# Recognition of human dUTPase by a nanobody

The target is human mitochondrial deoxyuridine 5'-triphosphate nucleotidohydrolase (dUTPase): ASTVGAAGWKGELPKAGGSPAPGPETPAISPSKRARPAEVGGMQLRFARLSEHATAPTRGSARAAGYDLYSAYDYTIPPMEKAVVKTDIQIALPSGCYGRVAPRSGLAAKHFIDVGAGVIDEDYRGNVGVVLFNFGKEKFEVKKGDRIAQLICERIFYPEIEEVQALDDTERGSGGFGSTGKN

The starting binder is a 121-residue nanobody: EVQLVESGGGVVQPGGSLRLSCAASGFTFRKYWMSWVRQAPGKGPEWVSWILDYGGMTFYADSVKGRFTISRDNSKNTLYLQMNSLRPEDTALYYCARDKLSGPPFGYDYSSQGTLVTVSS

Here is the predicted structure of the unmutated complex.
Amino acid sequence: ASTVGAAGWKGELPKAGGSPAPGPETPAISPSKRARPAEVGGMQLRFARLSEHATAPTRGSARAAGYDLYSAYDYTIPPMEKAVVKTDIQIALPSGCYGRVAPRSGLAAKHFIDVGAGVIDEDYRGNVGVVLFNFGKEKFEVKKGDRIAQLICERIFYPEIEEVQALDDTERGSGGFGSTGKN
Amino acid sequence: EVQLVESGGGVVQPGGSLRLSCAASGFTFRKYWMSWVRQAPGKGPEWVSWILDYGGMTFYADSVKGRFTISRDNSKNTLYLQMNSLRPEDTALYYCARDKLSGPPFGYDYSSQGTLVTVSS
């Protein structure tokens, strides 16, 4: 039996105290008969399911900006609250990319649902969680298998940070028009 | 082995503050979402707060919002709960818990023993 009378959530009750280590702490990756070969010169978004409840990310067309992310479980998000929705996938972003978790326009437009904290670092291997904010006046229900966000792989640079005493002026300057002089 | 060891409980007057700590070992701390759970005398367990693996996204029960702050330091494998403006109804056994890497929300696979927080004049 799980929780009784808990508002807006389901879950397993905590055990009293710690337990012996029952198994590996690393994420369980579903067995694969064949590991996917690394592609030299190619770019892939790789993913693994953490449970049978995961739905593979999908793209609506070959050139869509993002991959749909799906909820692995049910959630109820009260008005003016947030929730983290588990997808039960892990990802491996292509080298030089970070993952941006972005809203789906339909959820924002129709239900006042926005996505928060949507930066996934290149080396992140935990469960991809989608933070949903409900800015509406009514509760919002998420069902297992619902499309709740999209993942965009964005190229970035990783520059070294250098502190300097002063920066060069630019033609645009810091304030008004044409503040940069010429010598 | 997975271990979660909490500290910082005690007796405090109403309006006071306490900071709980939970030291984690035996697993890759930064991969897991972490929670604080409490159980008041004669009541069932209540989720207090939880935090994602990067420390930037936090969630609170309505009963503690604005008074409690969860945080984590992944370099020290430590979870924290800053409890301010404490009230008698905050009296409970407090434990930290590791959220399952996968599974339904508010599920966990390991918890600490618990530290007693008593708020009384």
């Amino acid at each position: 039996a799980s929780t009784v009378g808990a508002a807006g959530w389901k879950g397993e009750l905590p055990k009293a105290g710690g337990s012996p280590a029952p198994g590996p702490e690393t994420p369980a990756i579903s067995p694969s008969k064949r590991a996917r070969p690394a592609e030299v010169g190619g770019m892939q978004l790789r993913f693994a399911r953490l449970s049978e409840h995961a739905t593979a990310p999908t793209r609506g067309s070959a050139r869509a900006a993002g991959y749909d992310l799906y909820s692995a479980y049910d959630y109820t998000i009260p008005p003016m609250e947030k929730a983290v929705v588990k997808t039960d996938i892990q990802i491996a972003l292509p080298s030089g990319c970070y993952g941006r978790v972005a809203p789906r326009s339909g959820l924002a437009a129709k239900h006042f649902i926005d996505v928060g904290a949507g930066v996934i670092d290149e080396d992140y291997r935990g469960n991809v969680g989608v933070v949903l904010f409900n800015f509406g006046k009514e509760k919002f229900e998420v069902k297992k298998g619902d499309r709740i966000a999209q993942l965009i792989c964005e190229r970035i640079f990783y520059p070294e940070i250098e502190e300097v005493q002063a920066l060069d002026d630019t033609e645009r300057g810091s304030g008004g028009f044409g503040s940069t002089g010429k010598n | 082995e997975v271990q979660l060891v909490e500290s910082g409980g005690g007796v405090v007057q109403p309006g006071g503050s306490l900071r709980l700590s939970c030291a984690a070992s035996g697993f890759t701390f930064r991969k897991y979402w972490m929670s604080w759970v409490r159980q008041a005398p004669g009541k069932g367990p209540e989720w207090v707060s939880w935090i994602l693996d990067y420390g930037g996204m936090t969630f609170y029960a309505d009963s503690v919002k604005g008074r409690f702050t969860i945080s984590r330091d992944n370099s020290k494998n430590t979870l924290y709960l800053q409890m301010n403006s404490l009230r008698p109804e905050d009296t409970a056994l407090y434990y930290c818990a590791r959220d399952k890497l996968s599974g339904p929300p508010f599920g966990y696979d390991y918890s600490s023993q618990g530290t007693l927080v008593t708020v009384s004049s």

The site centres on target strands bearing K82, V84, K86 and V131, together with the target loop around Y124 and an N-terminal stretch that includes W9 and P14. Numbering is sequential along each chain and follows no antibody scheme. All structures and effects on binding are a prediction model's estimates, presumably reasonable but unmeasured. Each candidate is compared with the baseline, the best design so far.

## 1. K31D

Binder K31 only grazes target R125 and G126. On a first look, K31D is predicted to help binding greatly, and it enters the baseline.

The aspartate hydrogen-bonds to the backbone of target R125, and as the pose shifts, binder W33 reaches target Y124 and N127. A negative charge probably suits the neighbouring arginine better than a positive one.

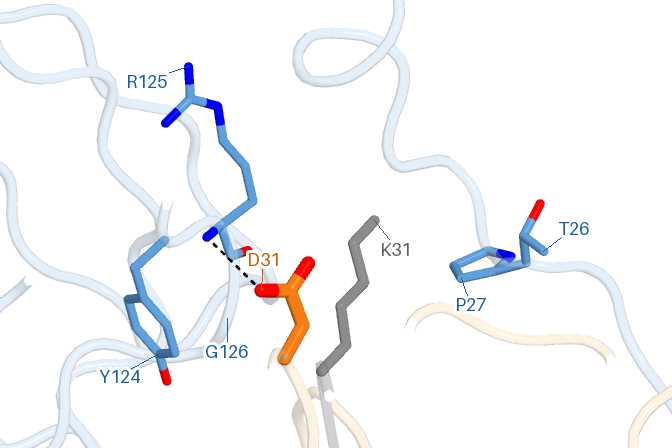
K31D beside target Y124, R125 and G126, with the old side chain gray, the new one orange and target residues blue. Here and below, any dashes link polar atoms that lie close in one sampled model; the text follows the consensus of the predictions, so the two can differ.

## 2. Y108F

Binder Y108 rests against target L13 and P14. With Y108F, predicted binding goes up, and the substitution is kept.

Phenylalanine retains both partners and adds target W9, which binder V37 and P45 also reach. Removing the hydroxyl may help this hydrophobic cluster form, at least in the present design.

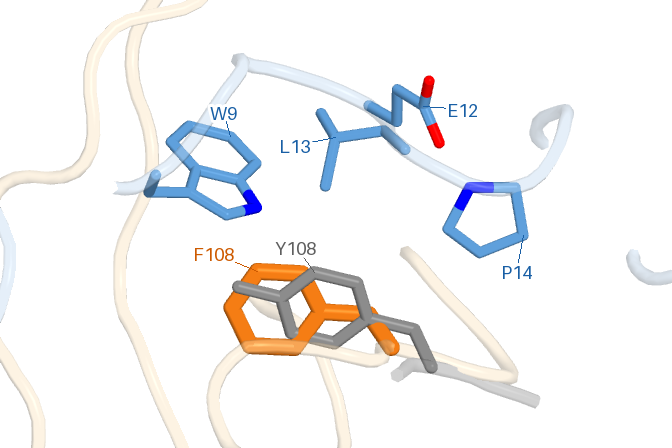
Y108F beside target W9, L13 and P14.

## 3. F59E and L101M

Binder F59 lies against target K82 and V84, while binder L101 meets target L50, G126 and N127. According to the model, the pair leaves binding essentially unaffected, and the baseline stands.

Methionine keeps these contacts and adds target T26. Glutamate loses target V84 and approaches the like charge of target E81. Small opposing effects may cancel.

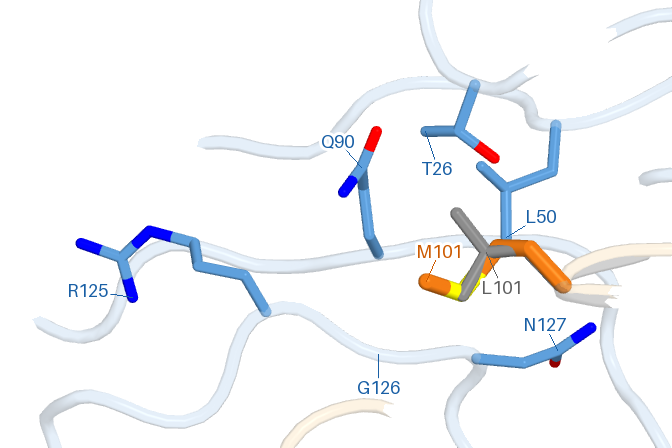
L101M beside target T26, L50, G126 and N127.

## 4. G107S

Binder G107 has no lasting contact with the target. The predicted outcome for G107S is a wash, so glycine stays.

Serine finds no steady partner either, which may explain why it is tolerated.

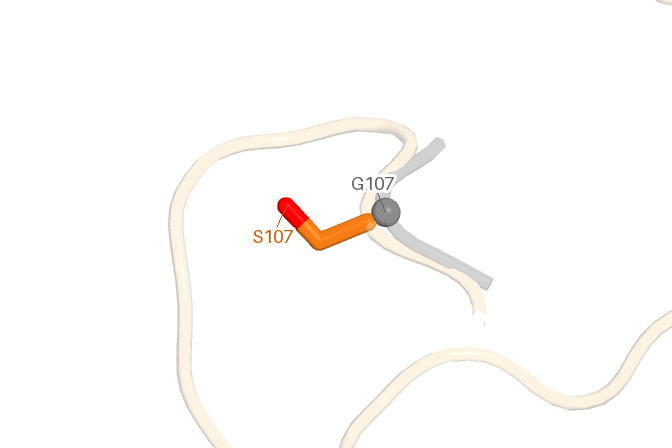
G107S, with no target residue near enough to draw.

## 5. F59E

Binder F59, which touches target K82 and V84, now changes alone. In this variant, modelled binding is slightly weaker than in the baseline, which is retained.

Glutamate forms a salt bridge with target K82 but leaves V84. The charge pair apparently falls just short of repaying the lost nonpolar packing.

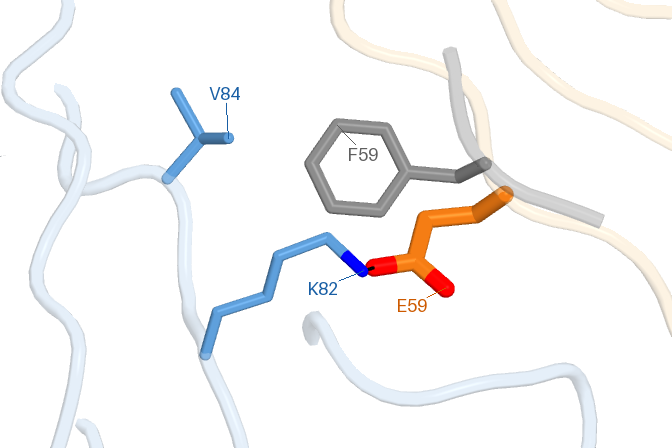
F59E beside target K82 and V84.

## 6. F108L

Binder F108 sits among target W9, L13 and P14. Incorporating F108L is expected to reduce affinity, so it is set aside.

Leucine holds target W9 and P14 but loses L13. Its smaller, branched side chain probably covers this patch less well than a flat ring.

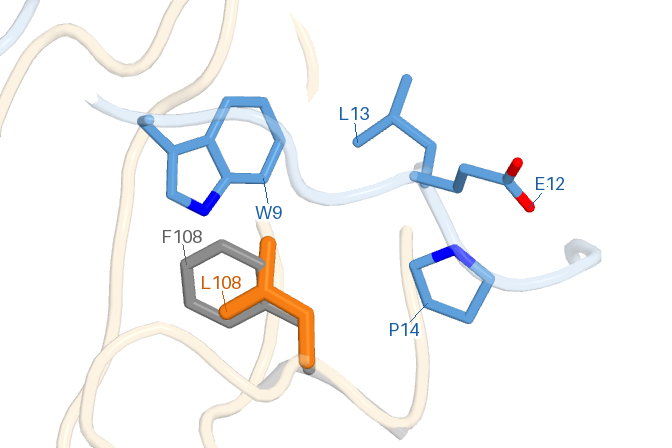
F108L beside target W9, L13 and P14.

## 7. W33N

Binder W33 spans target V84, K86 and G129. W33N is predicted to hurt binding severely and is dropped.

Asparagine makes no steady contact, and binder D31 loses its hold on target R125. A small polar group seems unable to replace the ring's broad surface.

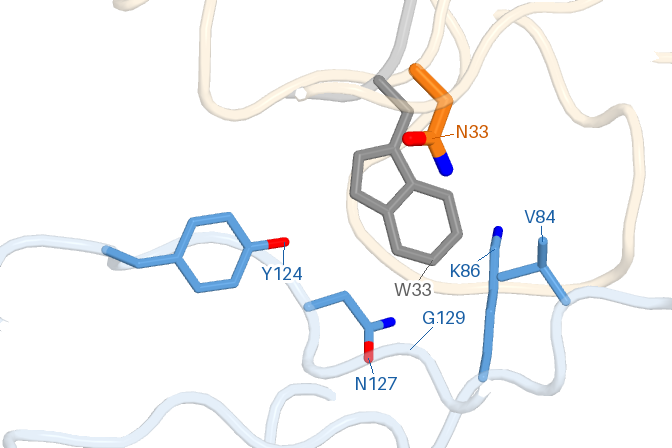
W33N beside target V84, K86, Y124 and G129.

## 8. D31N and L52I

Binder D31 hydrogen-bonds to the backbone of target R125, and binder L52 touches target V84. If both substitutions are made, predicted binding goes down, and the baseline holds.

Asparagine keeps only target G126, while isoleucine has no stable partner. Lost charge is a plausible cause, but this candidate cannot separate the two changes.

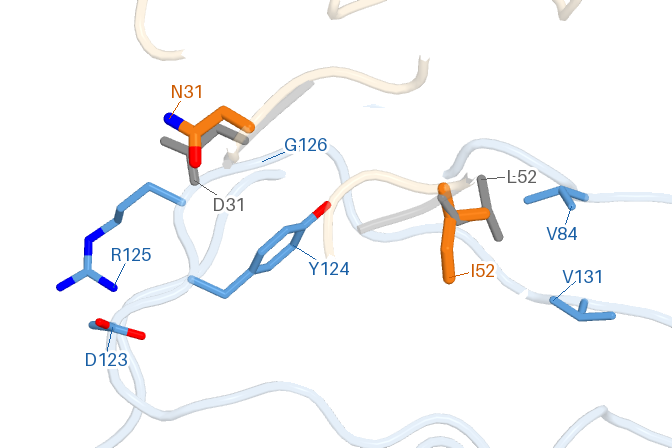
D31N and L52I with target V84, R125 and G126.

## 9. G103N

The backbone of binder G103 hydrogen-bonds to target Y73 and K86. According to the model, G103N sharply decreases binding, so glycine remains.

The binder can no longer be placed reliably, leaving its new contacts unknown. The loop may need glycine's small size or backbone freedom to approach the target.

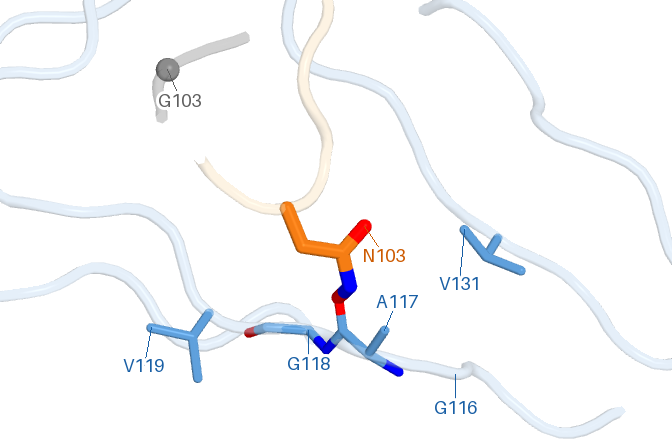
G103N, with the old binder laid onto the new pose, near target G116, A117 and V131.

## 10. L52I and M57F

Binder L52 touches target V84, and binder M57 meets target A117, V131 and F133. The computed outcome is a gain, and both substitutions join the baseline.

Isoleucine keeps target V84, while phenylalanine adds target K82 and G116 to methionine's partners. The ring's wider coverage is a plausible explanation, although neither substitution is tested alone.

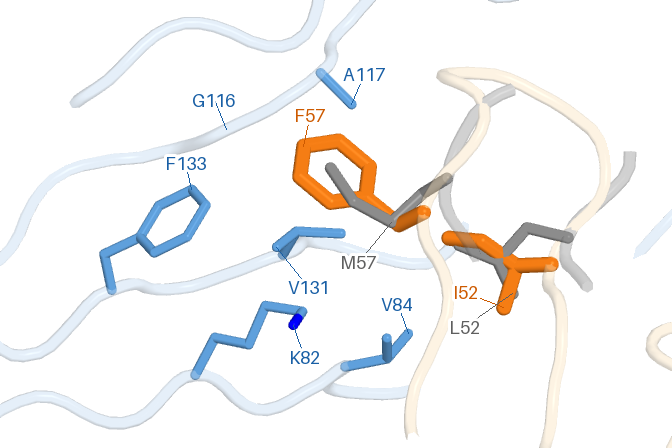
M57F and L52I with target K82, V84, G116, V131 and F133.

## 11. D31N

Binder D31 lies against target R125 and G126, hydrogen-bonding to the arginine's backbone. In the D31N variant, predicted binding is weaker than in the baseline, so aspartate stays.

Asparagine makes the same contacts, so these do not explain the loss. Since the two side chains are similar in shape, charge is the likely difference.

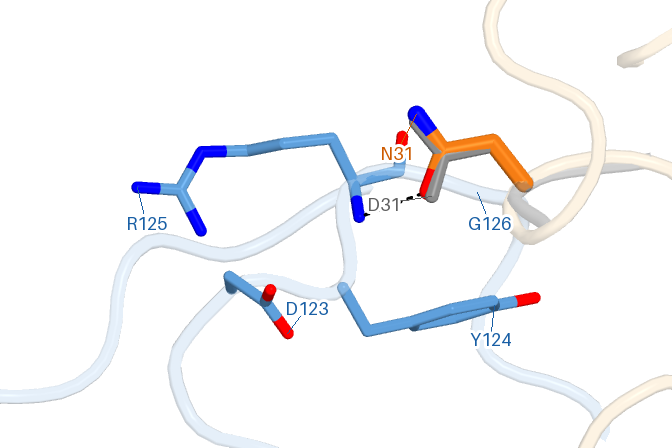
D31N beside target Y124, R125 and G126.

## 12. F57V and T58V

Binder F57 covers target K82, G116, A117, V131 and F133, and the backbone of binder T58 bonds to target K82. Incorporating both valines is expected to leave affinity about the same, and neither is kept.

Binder V58 preserves the backbone bond, but V57 reaches only target K82 and V131. Either the ring is dispensable or the second substitution compensates.

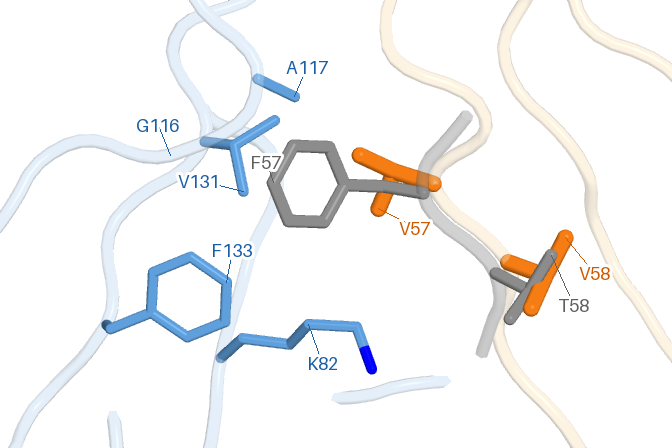
F57V and T58V with target K82, A117, V131 and F133.

## 13. F57M and P104S

Binder F57 occupies the patch around target V131, and binder P104 rests on target Y73. The pair is predicted to hurt binding badly and is discarded.

Methionine keeps the patch except for target K82, whereas serine leaves target Y73 and only brushes S2 and K86. Since earlier baselines carry methionine, the loss of proline's packing and rigidity is the stronger suspect, though it is not isolated.

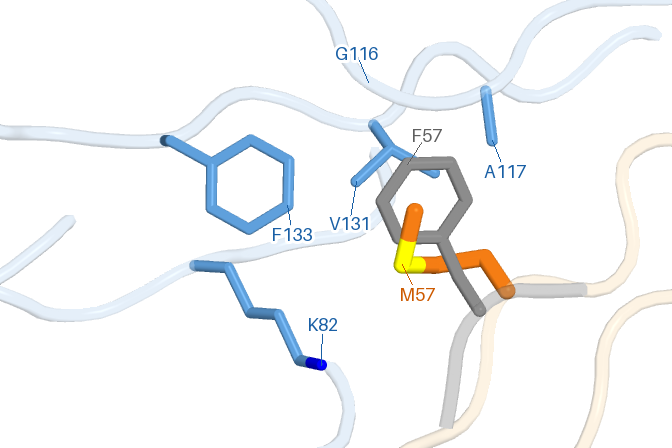
F57M beside target K82, A117, V131 and F133.

## 14. W33F

Binder W33 contacts target V84, K86, N127 and G129 and hydrogen-bonds to target Y124. Against the baseline, the predicted outcome is a draw, and tryptophan stays.

Phenylalanine retains only target V84 and K86. Set beside W33N, this suggests that a ring over those residues matters more than the hydrogen bond.

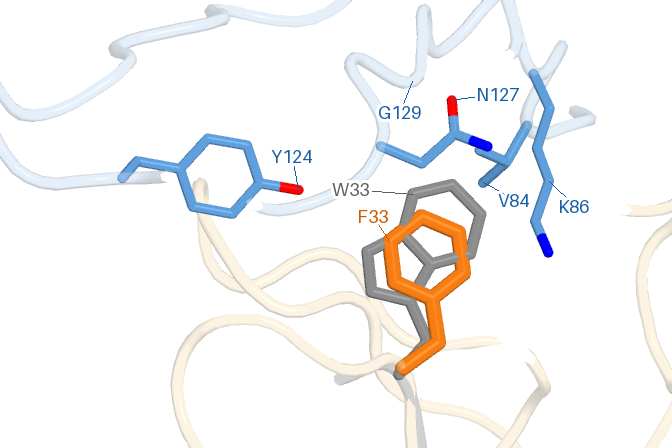
W33F beside target V84, K86, Y124 and N127.

## 15. L101Y and G103F

Binder L101 touches target L50 and G126 and bonds through its backbone to target N127, while binder G103 bonds to target Y73 and K86. In the double variant, modelled binding is far weaker, and the baseline is unchanged.

No dependable pose emerges. The resemblance to G103N points to the lost glycine, although tyrosine may contribute.

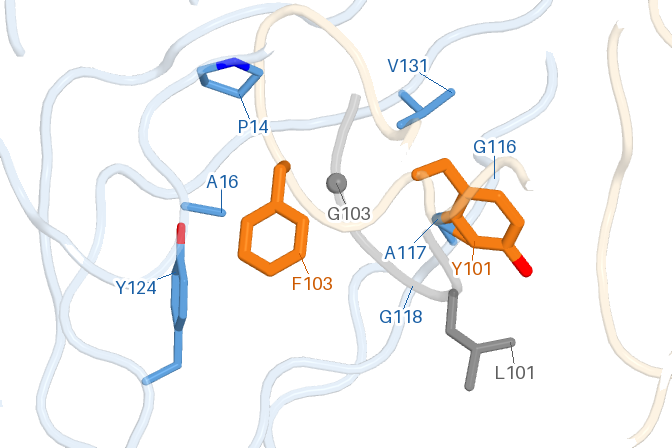
L101Y and G103F, with the old binder laid onto the new pose, near target P14, A117, Y124 and V131.

## 16. F108Y

In the current baseline, binder F108 touches target W9 and P14. Restoring tyrosine is not expected to alter affinity appreciably, so phenylalanine stays.

The pose shifts, and tyrosine leaves target W9, keeps P14 and hydrogen-bonds to the backbone of target K15 and A16. These bonds may offset the lost packing, so phenylalanine's advantage in candidate 2 seems to depend on context.

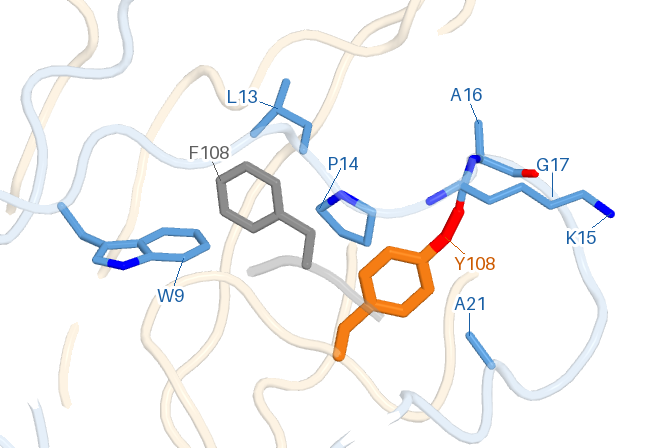
F108Y beside target W9, P14, K15 and A16.

## What the target favors

The best design is candidate 10, which carries K31D, L52I, M57F and Y108F: EVQLVESGGGVVQPGGSLRLSCAASGFTFRDYWMSWVRQAPGKGPEWVSWIIDYGGFTFYADSVKGRFTISRDNSKNTLYLQMNSLRPEDTALYYCARDKLSGPPFGFDYSSQGTLVTVSS

It is predicted to bind far better than the start, with moderate confidence in the modelled interface.

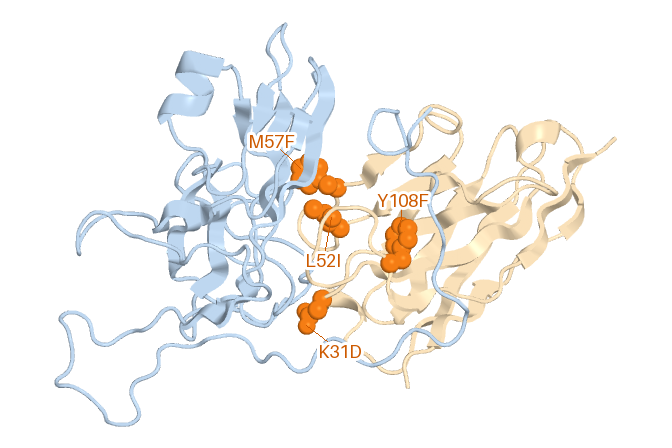
The final complex, with the target pale blue, the binder pale orange and the side chains that differ from the start as orange spheres.

The predictions favor aspartate at binder position 31, beside target R125, and an aromatic ring at binder 33, over target V84 and K86. Binder 108 also prefers a ring, near target P14, and phenylalanine at binder 59 has a slight edge over glutamate. Binder I52 and F57 are favored as a pair on the nonpolar surface around target V84 and V131, although valines at binder 57 and 58 do about as well.

Binder G103, and probably P104, are best preserved against target Y73. The predictions argue against adding a side chain at binder 103, placing a small polar residue at 33, using leucine at 108, or giving up the negative charge at 31.